A phenylalanine sits on a helix of ion transport peptide, within a site where leucine, valine and isoleucine side chains mingle with several acidic residues. This peptide was the target for a nanobody that was altered one mutation at a time, with each candidate compared against the incumbent, the best design so far. All structures were computed, and every effect described rests on a model's assessment of the predicted interface rather than on measurement.

Target sequence: MQMSHRSLQSVRSTQGAWMCMAVALYFQISAAESALLLHHHLTKRSFFDLQCKGVYDKSIFARLDRICEDCYNLFREPSVHSLCRDKCFTTDIFKGCCETLQLCDEIDQIQAMIKQLNGAEPGF

Starting nanobody: EVQLVESGGGLVQPGRSLTLSCAASGFTVSSELMGWYRQAPGKQRELVAAIWRSTIYYADSVKGRFTISRDNAKNSIYLQMNSLRPEDTALYYCAAISFGAGAIYWGQGTQVTVSS

Predicted starting complex, target first:
């Protein structure tokens, strides 16, 4: 049974669709890799700039920094984000952000994350 | 109605001191994040000092010279400004940051001018 001209066009169209999907996936993967690399450099520099004295962990730092970004979005005032991050997330502003974002059920886990980054217990 | 009324600004010579006051009504200063901000001509507004619960913050440019304090009985906050420099010249604002309301309340500001 010989393949029709339509069957050949269908196969080429499918191959073209796969190539377009592969290119689209490649762009998405490349963008994600670039964002991930930039995020890693920025968060590690921020870890030292915030004078965290414990052990850096990318996921923990990003989680705590995300809390401060979500808190900032309540006010759209840059100083709120800065105050939230200050002294390696150990201030009352960070705690207040957690309360406002309804994270009190996770507070023990969050305190353990801060202890790891900071090297000492938060005062809350 | 929330109100913040600043006072105590003025013209002073370099090296002198001023005390700014901010009287609050419509809320309790002990329950909110209170701050002093300043804005010099042509510059963005910047946080100078803040107080909330047991946390006190100072901008690096004023650390050691300025002191924020809170008087719950008078429902007020203060900024003691010592060793004033021409660079401290700005309009100083009292602000209340209410996490419960998701809002920032601003005073009208008080002018501080440090000049020979």
């Amino acid at each position: 049974m010989q393949m029709s001209h339509r069957s050949l066009q269908s196969v080429r169209s499918t191959q073209g669709a796969w190539m377009c999907m592969a290119v689209a996936l490649y762009f998405q993967i490349s963008a994600a890799e670039s964002a991930l690399l930039l995020h890693h450099h920025l968060t590690k520099r921020s870890f030292f700039d915030l004078q965290c004295k414990g052990v850096y962990d990318k996921s923990i730092f990003a989680r705590l920094d995300r809390i401060c970004e979500d808190c900032y979005n309540l006010f759209r005032e840059p100083s709120v984000h800065s105050l939230c991050r200050d002294k390696c997330f150990t201030t009352d502003i960070f705690k207040g952000c957690c309360e406002t974002l309804q994270l009190c059920d996770e507070i023990d886990q969050i305190q353990a994350m801060i202890k790891q980054l900071n090297g000492a217990e938060p005062g809350f | 109605e929330v109100q913040l009324v600043e006072s105590g600004g003025g013209l002073v010579q370099p090296g002198r001191s001023l005390t700014l006051s901010c009287a609050a009504s419509g809320f309790t200063v002990s329950s909110e994040l209170m701050g002093w901000y300043r804005q010099a001509p042509g510059k963005q507004r910047e946080l100078v000092a803040a107080i909330w619960r047991s946390t006190i913050y100072y901008a690096d440019s004023v650390k050691g010279r300025f002191t924020i304090s809170r008087d719950n009985a008078k429902n007020s906050i203060y900024l003691q400004m010592n060793s004033l420099r021409p660079e401290d010249t700005a309009l100083y604002y009292c602000a209340a940051i209410s996490f419960g309301a998701g809002a920032i309340y601003w005073g009208q500001g008080t002018q501080v001018t440090v000049s020979s």

Residues are numbered sequentially along each chain, not by an antibody scheme. In the starting model, the nanobody's CDR2 loop lay against target Asp92 and Ile93, CDR3 covered target Phe75 and its surroundings, and framework residues met target Ser79 and Leu83.

The first candidate, Thr55→Lys in CDR2, was predicted to be deleterious. The threonine had nestled against target Thr91, Asp92 and Ile93 and formed hydrogen bonds with both the side chain and backbone of Asp92. Lysine only grazed that aspartate. Nearby, binder Arg53 lost its contact with Asp92 and its salt bridge to target Glu99, and binder Ser54 lost its backbone hydrogen bond to Asp92. New contacts from binder Tyr37 and Phe99 did not compensate. A complementary charge was apparently a poor substitute for a short, well-fitted side chain, and Thr55 stayed.

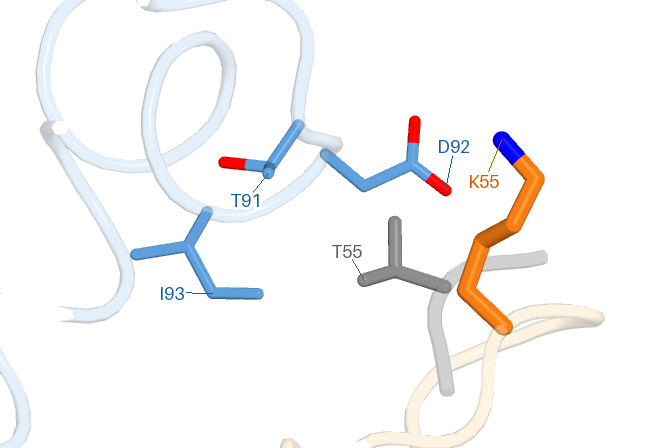
Thr55→Lys is shown beside target Thr91, Asp92 and Ile93, with the old side chain in gray, the new one in orange and the target residues in blue. Dashes in these pictures mark polar contacts in a single prediction; some don't hold up in repeat predictions, and the text doesn't count them.

Trp52→Phe, also in CDR2, was predicted to be beneficial. Tryptophan had rested on target Asp92, Ile93 and Gly96. Phenylalanine kept Asp92 and Ile93 but gave up Gly96, and binder Ser54 lost its side-chain hydrogen bond to Asp92. The smaller ring may have fitted more comfortably, although the contacts alone do not explain the gain. This candidate became the incumbent.

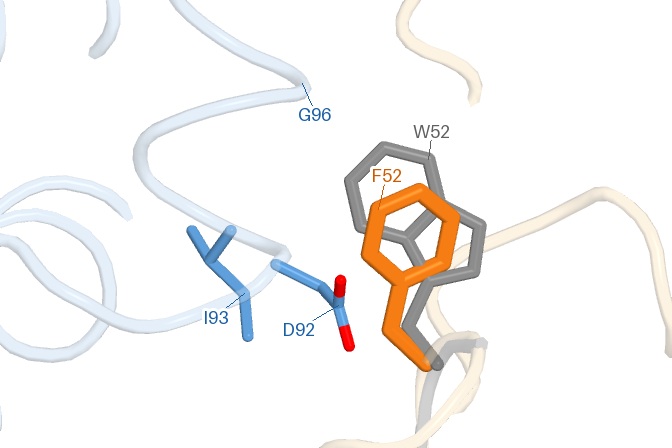
Trp52→Phe is shown with target Asp92, Ile93 and Gly96.

For Ser54→Lys in the same loop, the predicted effect was neutral. Both residues bonded to target Asp92 through their backbone, an interaction that can survive a change of side chain. The added positive charge found no salt bridge, and serine was retained.

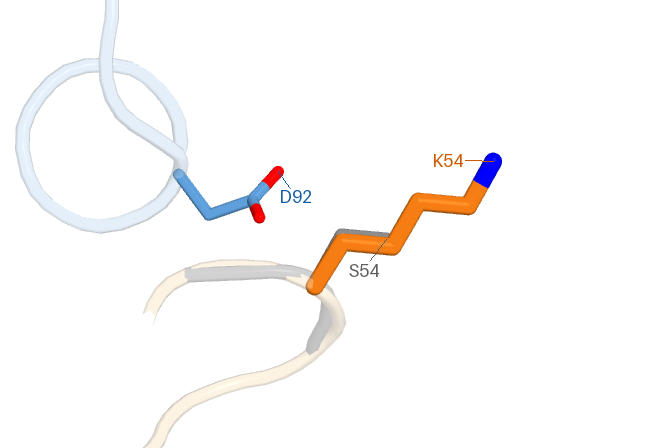
Ser54→Lys appears next to target Asp92.

In CDR3, Gly100→Lys was likewise predicted to be neutral. Glycine had only brushed target Thr100, and lysine made no lasting contact with the target. Little was lost or gained, so the incumbent stood.

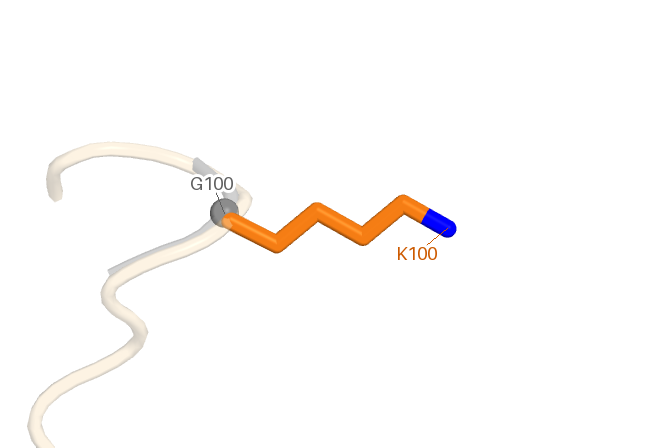
Gly100→Lys is shown with no target residue near enough to draw.

Further along CDR3, Gly102→Val was predicted to have a beneficial effect. Glycine had scarcely reached target Leu74 and Phe75, whereas valine packed against both, plausibly covering hydrophobic surface that had been left exposed. The surroundings also adjusted: framework Arg45 gained a salt bridge to target Glu77, and binder Phe99 exchanged contact with target Cys71 for contact with Ile93. Val102 joined Phe52 in the new incumbent.

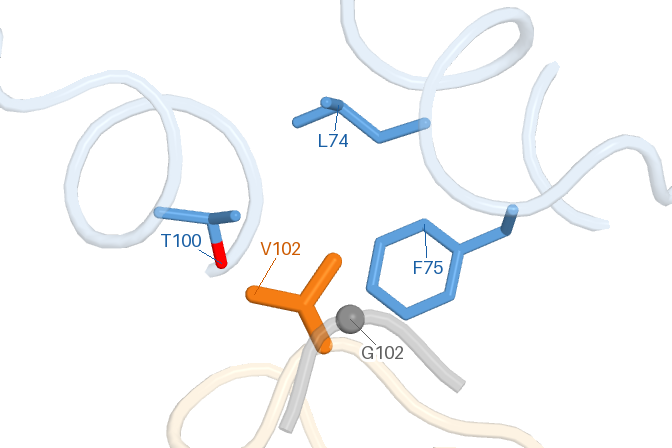
Gly102→Val is shown with target Leu74, Phe75 and Thr100.

Phe99→Asn, in CDR3, was predicted to be strongly deleterious. The binder's aromatic ring had lain among target Phe75, Ile93, Gly96 and Cys97, while its backbone formed a hydrogen bond to target Thr100. Asparagine offered only a hydrogen bond to Thr100, and a new contact between binder Tyr37 and target Glu77 did not rescue it. The small polar amide probably left a largely nonpolar hollow unfilled, and the mutation was discarded.

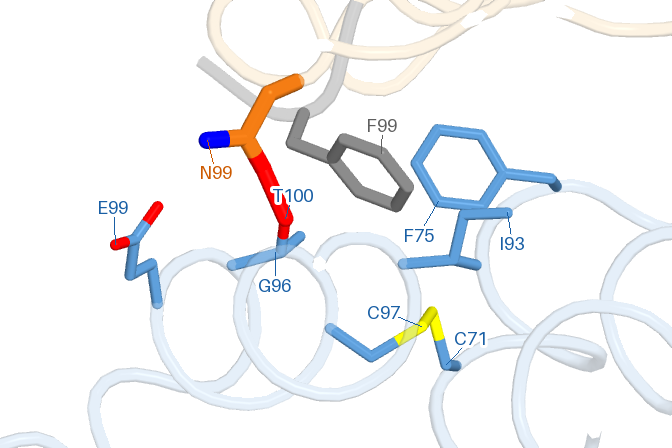
Phe99→Asn is shown among target residues including Phe75, Ile93, Gly96, Cys97 and Thr100.

The prediction for Tyr57→His in CDR2 was neutral. Histidine preserved the tyrosine's contact with target Leu83 and added a hydrogen bond to target Asp86. Such a bond may yield little when both partners must give up water to form it. The incumbent kept its tyrosine.

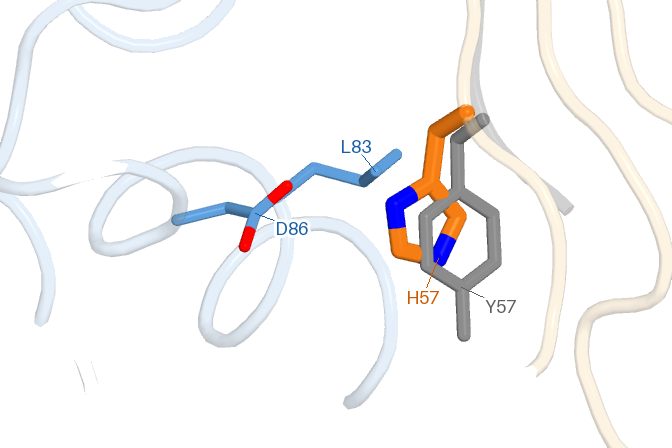
Tyr57→His appears beside target Leu83 and Asp86.

Gly100→Ala in CDR3 was also predicted to be neutral and was not adopted. Neither residue consistently touched the target in these models. The salt bridge between binder Arg45 and target Glu77 disappeared without evident cost, which suggests that it had not been the main source of the earlier gain from Val102.

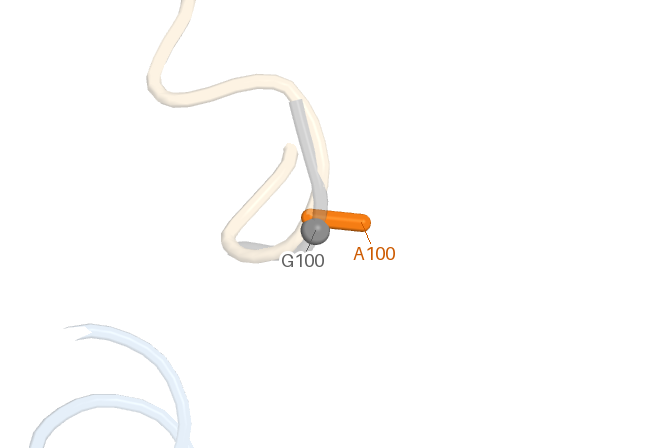
Gly100→Ala is shown without target residues, none being close enough to include.

A neutral effect was predicted for Val102→Arg in CDR3. Arginine kept the contact with target Leu74, lost the one with Phe75 and formed hydrogen bonds to the side chain and backbone of target Thr100. Binder Phe99 also gained packing against target Cys71 and Thr100. Arginine has a hydrocarbon stem beneath its charged tip, so it may have done part of valine's job while the new interactions made up the remainder. Valine stayed in place.

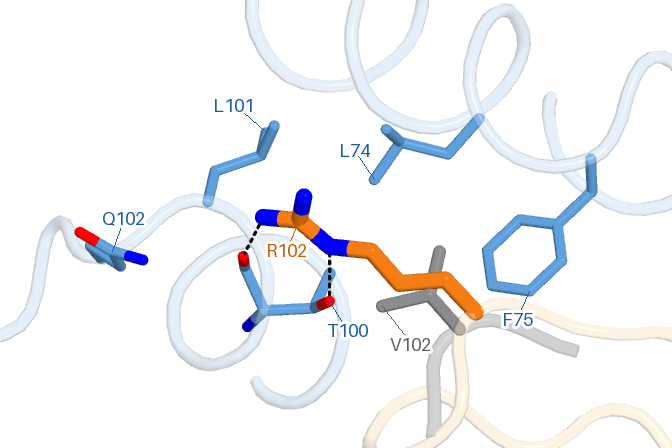
Val102→Arg is shown with target Leu74, Phe75, Thr100, Leu101 and Gln102.

At the adjacent CDR3 position, Ala103→Val was predicted to be neutral. Alanine and valine both merely skimmed target Phe75. The extra hydrophobic bulk was presumably not placed where it could engage the ring, and alanine was kept.

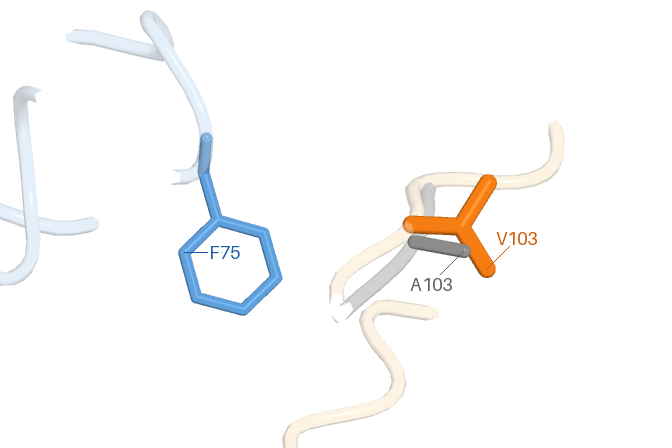
Ala103→Val appears alongside target Phe75.

Tyr57→Phe, which removed a hydroxyl group from CDR2, came out neutral in the prediction. The ring leaned on target Leu83 as before, implying that the hydroxyl contributed little. The incumbent was unchanged.

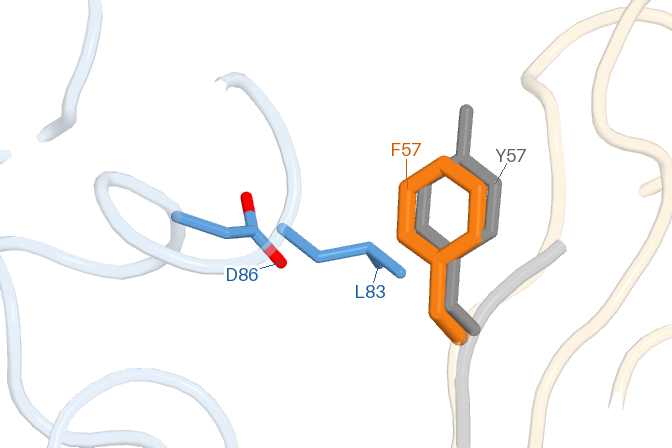
Tyr57→Phe is shown with target Leu83 and Asp86.

Ile97→Glu, near the start of CDR3, was predicted to be severely deleterious. Isoleucine had packed against target Phe75 and Val80. With glutamate, the nanobody could not be placed reliably on the target, so no new contacts can be described. A likely cause is the cost of pressing a carboxylate against nonpolar side chains, perhaps compounded by repulsion from nearby target Glu77. Isoleucine was retained.

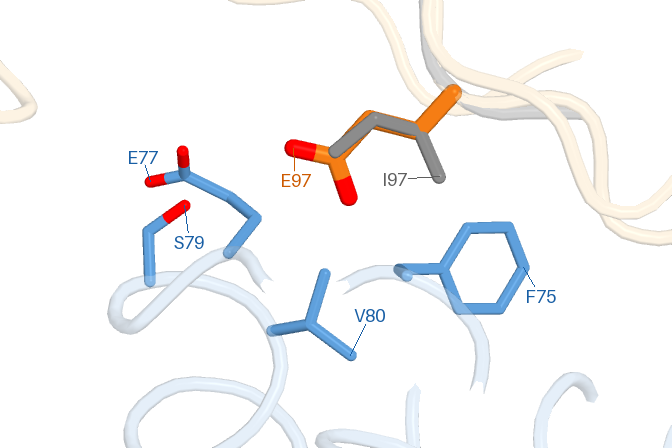
Ile97→Glu is overlaid on the incumbent's pose, with target Phe75, Glu77, Ser79 and Val80.

In CDR1, Glu32→Asp had a neutral predicted effect. The mutation shortened the side chain while preserving its charge, and neither version held a contact with the target. It was not carried forward.

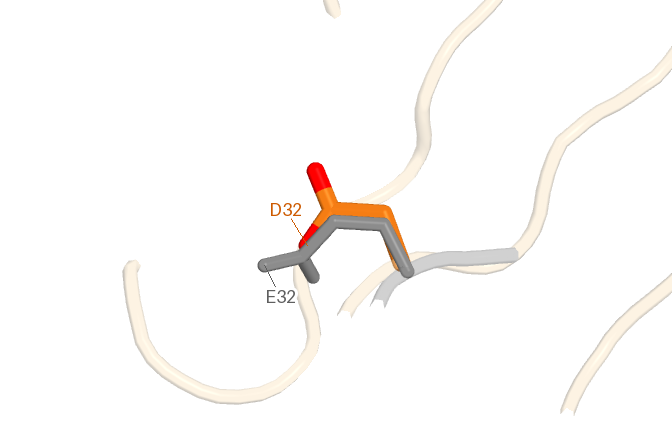
Glu32→Asp is shown with no target residue within drawing distance.

Ala101→Glu in CDR3 was predicted to be neutral as well. Neither alanine nor glutamate settled against the target, so the new carboxylate could probably remain in water, unlike one placed at binder position 97. The incumbent again stood.

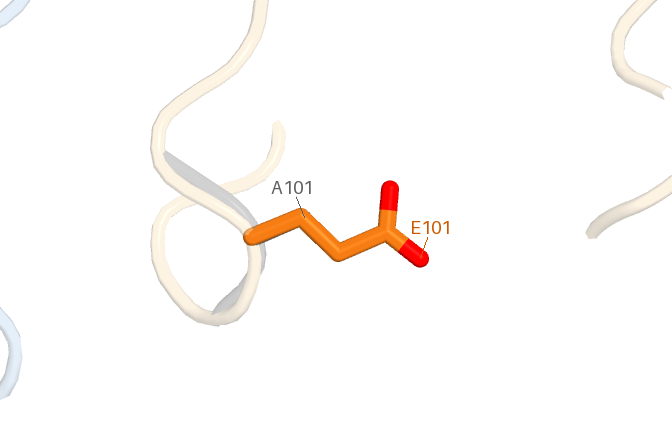
Ala101→Glu appears without any target residue close enough to show.

For Phe99→Ser in CDR3, the predicted effect was strongly deleterious. Serine touched target Thr100 but lost the backbone hydrogen bond to it, along with all of the ring's packing against target Phe75, Ile93, Gly96 and Cys97. Binder Val102 also lost contact with target Phe75, hinting that a large residue at position 99 helped to position the rest of the loop. The candidate was rejected.

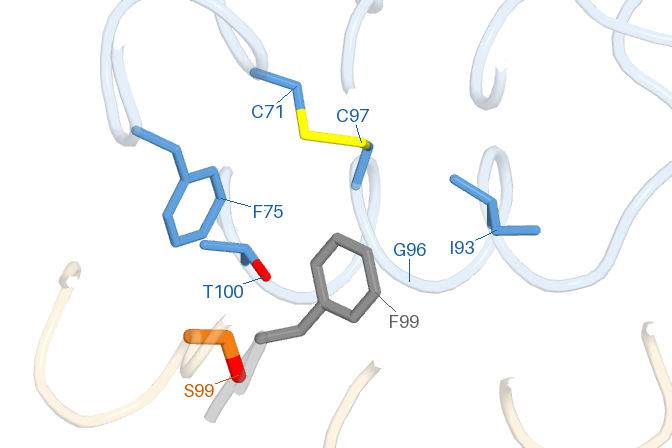
Phe99→Ser is shown among target Cys71, Phe75, Ile93, Gly96, Cys97 and Thr100.

Phe99→Gln, at the same position, was also predicted to be highly deleterious. Glutamine reached target Gly96 and Thr100 and formed hydrogen bonds to Thr100 and the backbone of Gly96, while binder Tyr37 gained contact with target Glu77. Packing against target Phe75, Ile93 and Cys97 was nevertheless gone. Taken with asparagine and serine, this result suggests that polar interactions could not replace the broad hydrophobic surface of the ring. Phenylalanine remained.

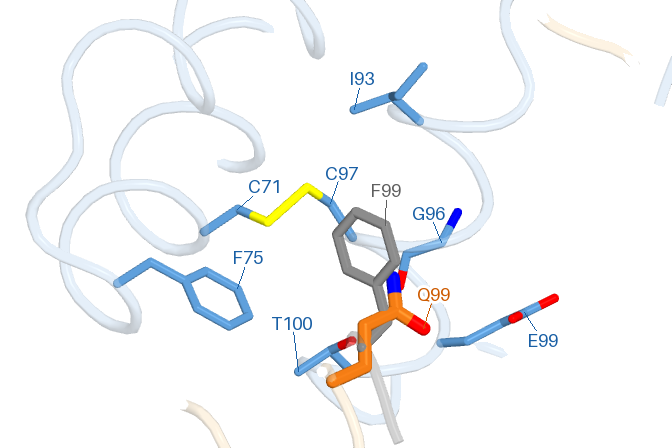
Phe99→Gln is shown among target residues including Phe75, Ile93, Gly96, Cys97 and Thr100.

Tyr57→Thr in CDR2 was predicted to be neutral. Threonine still met target Leu83, and binder Ala50 now touched that leucine too. Since tyrosine, histidine, phenylalanine and threonine all maintained the contact and fared alike, an aromatic ring seemed unnecessary here. The incumbent was not displaced.

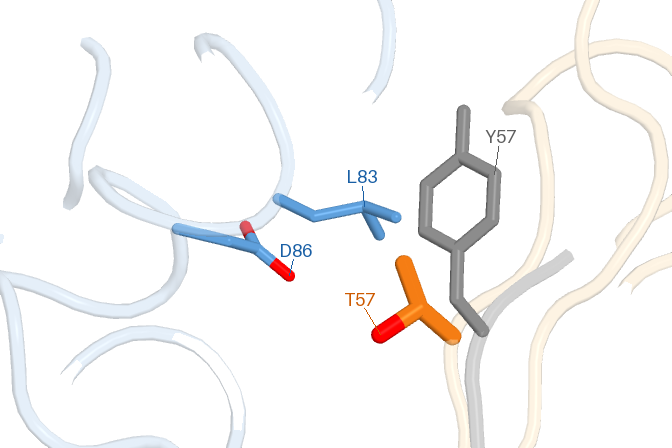
Tyr57→Thr appears beside target Leu83 and Asp86.

The best design overall therefore carried Trp52→Phe and Gly102→Val. It was predicted to be far better than the starting nanobody, and its interface was modelled with confidence.

Final nanobody: EVQLVESGGGLVQPGRSLTLSCAASGFTVSSELMGWYRQAPGKQRELVAAIFRSTIYYADSVKGRFTISRDNAKNSIYLQMNSLRPEDTALYYCAAISFGAVAIYWGQGTQVTVSS

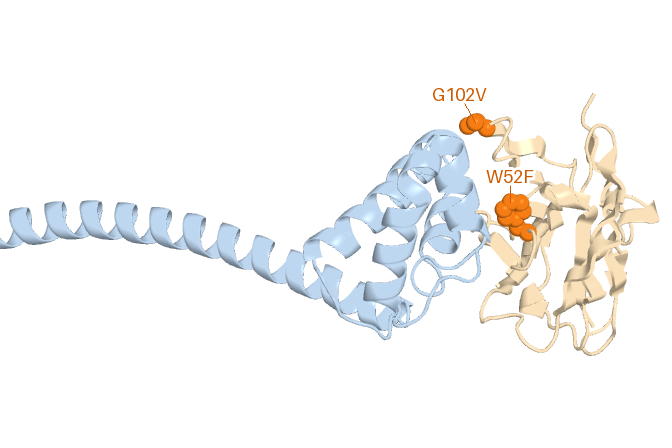
The final complex is shown with the target in pale blue, the binder in pale orange and the changed side chains, Phe52 and Val102, as orange spheres.

Against this target, the predictions favor a binder that covers target Phe75 and its neighbors with hydrophobic CDR3 side chains. Binder position 99 is best served by a large nonpolar residue such as phenylalanine, reaching from target Phe75 to Ile93, Gly96 and Cys97, and position 97 by an aliphatic one such as isoleucine against target Phe75 and Val80. Binder position 102 benefits from a side chain that reaches target Leu74, with valine and arginine doing about equally well. In CDR2, around target Asp92 and Ile93, the predictions prefer phenylalanine to tryptophan at position 52 and a compact, hydrogen-bonding threonine at position 55.

The changes to avoid in the binder are polar residues at 99, an acidic residue at 97 and lysine at 55. Its positions 32, 54, 57, 100, 101 and 103 tolerated the mutations tried but gained nothing from them. Although the site contains several acidic residues, no added positive charge improved on the incumbent, and the predictions instead favor well-fitted nonpolar packing with the hydrogen bonds from binder Thr55 to target Asp92 left intact.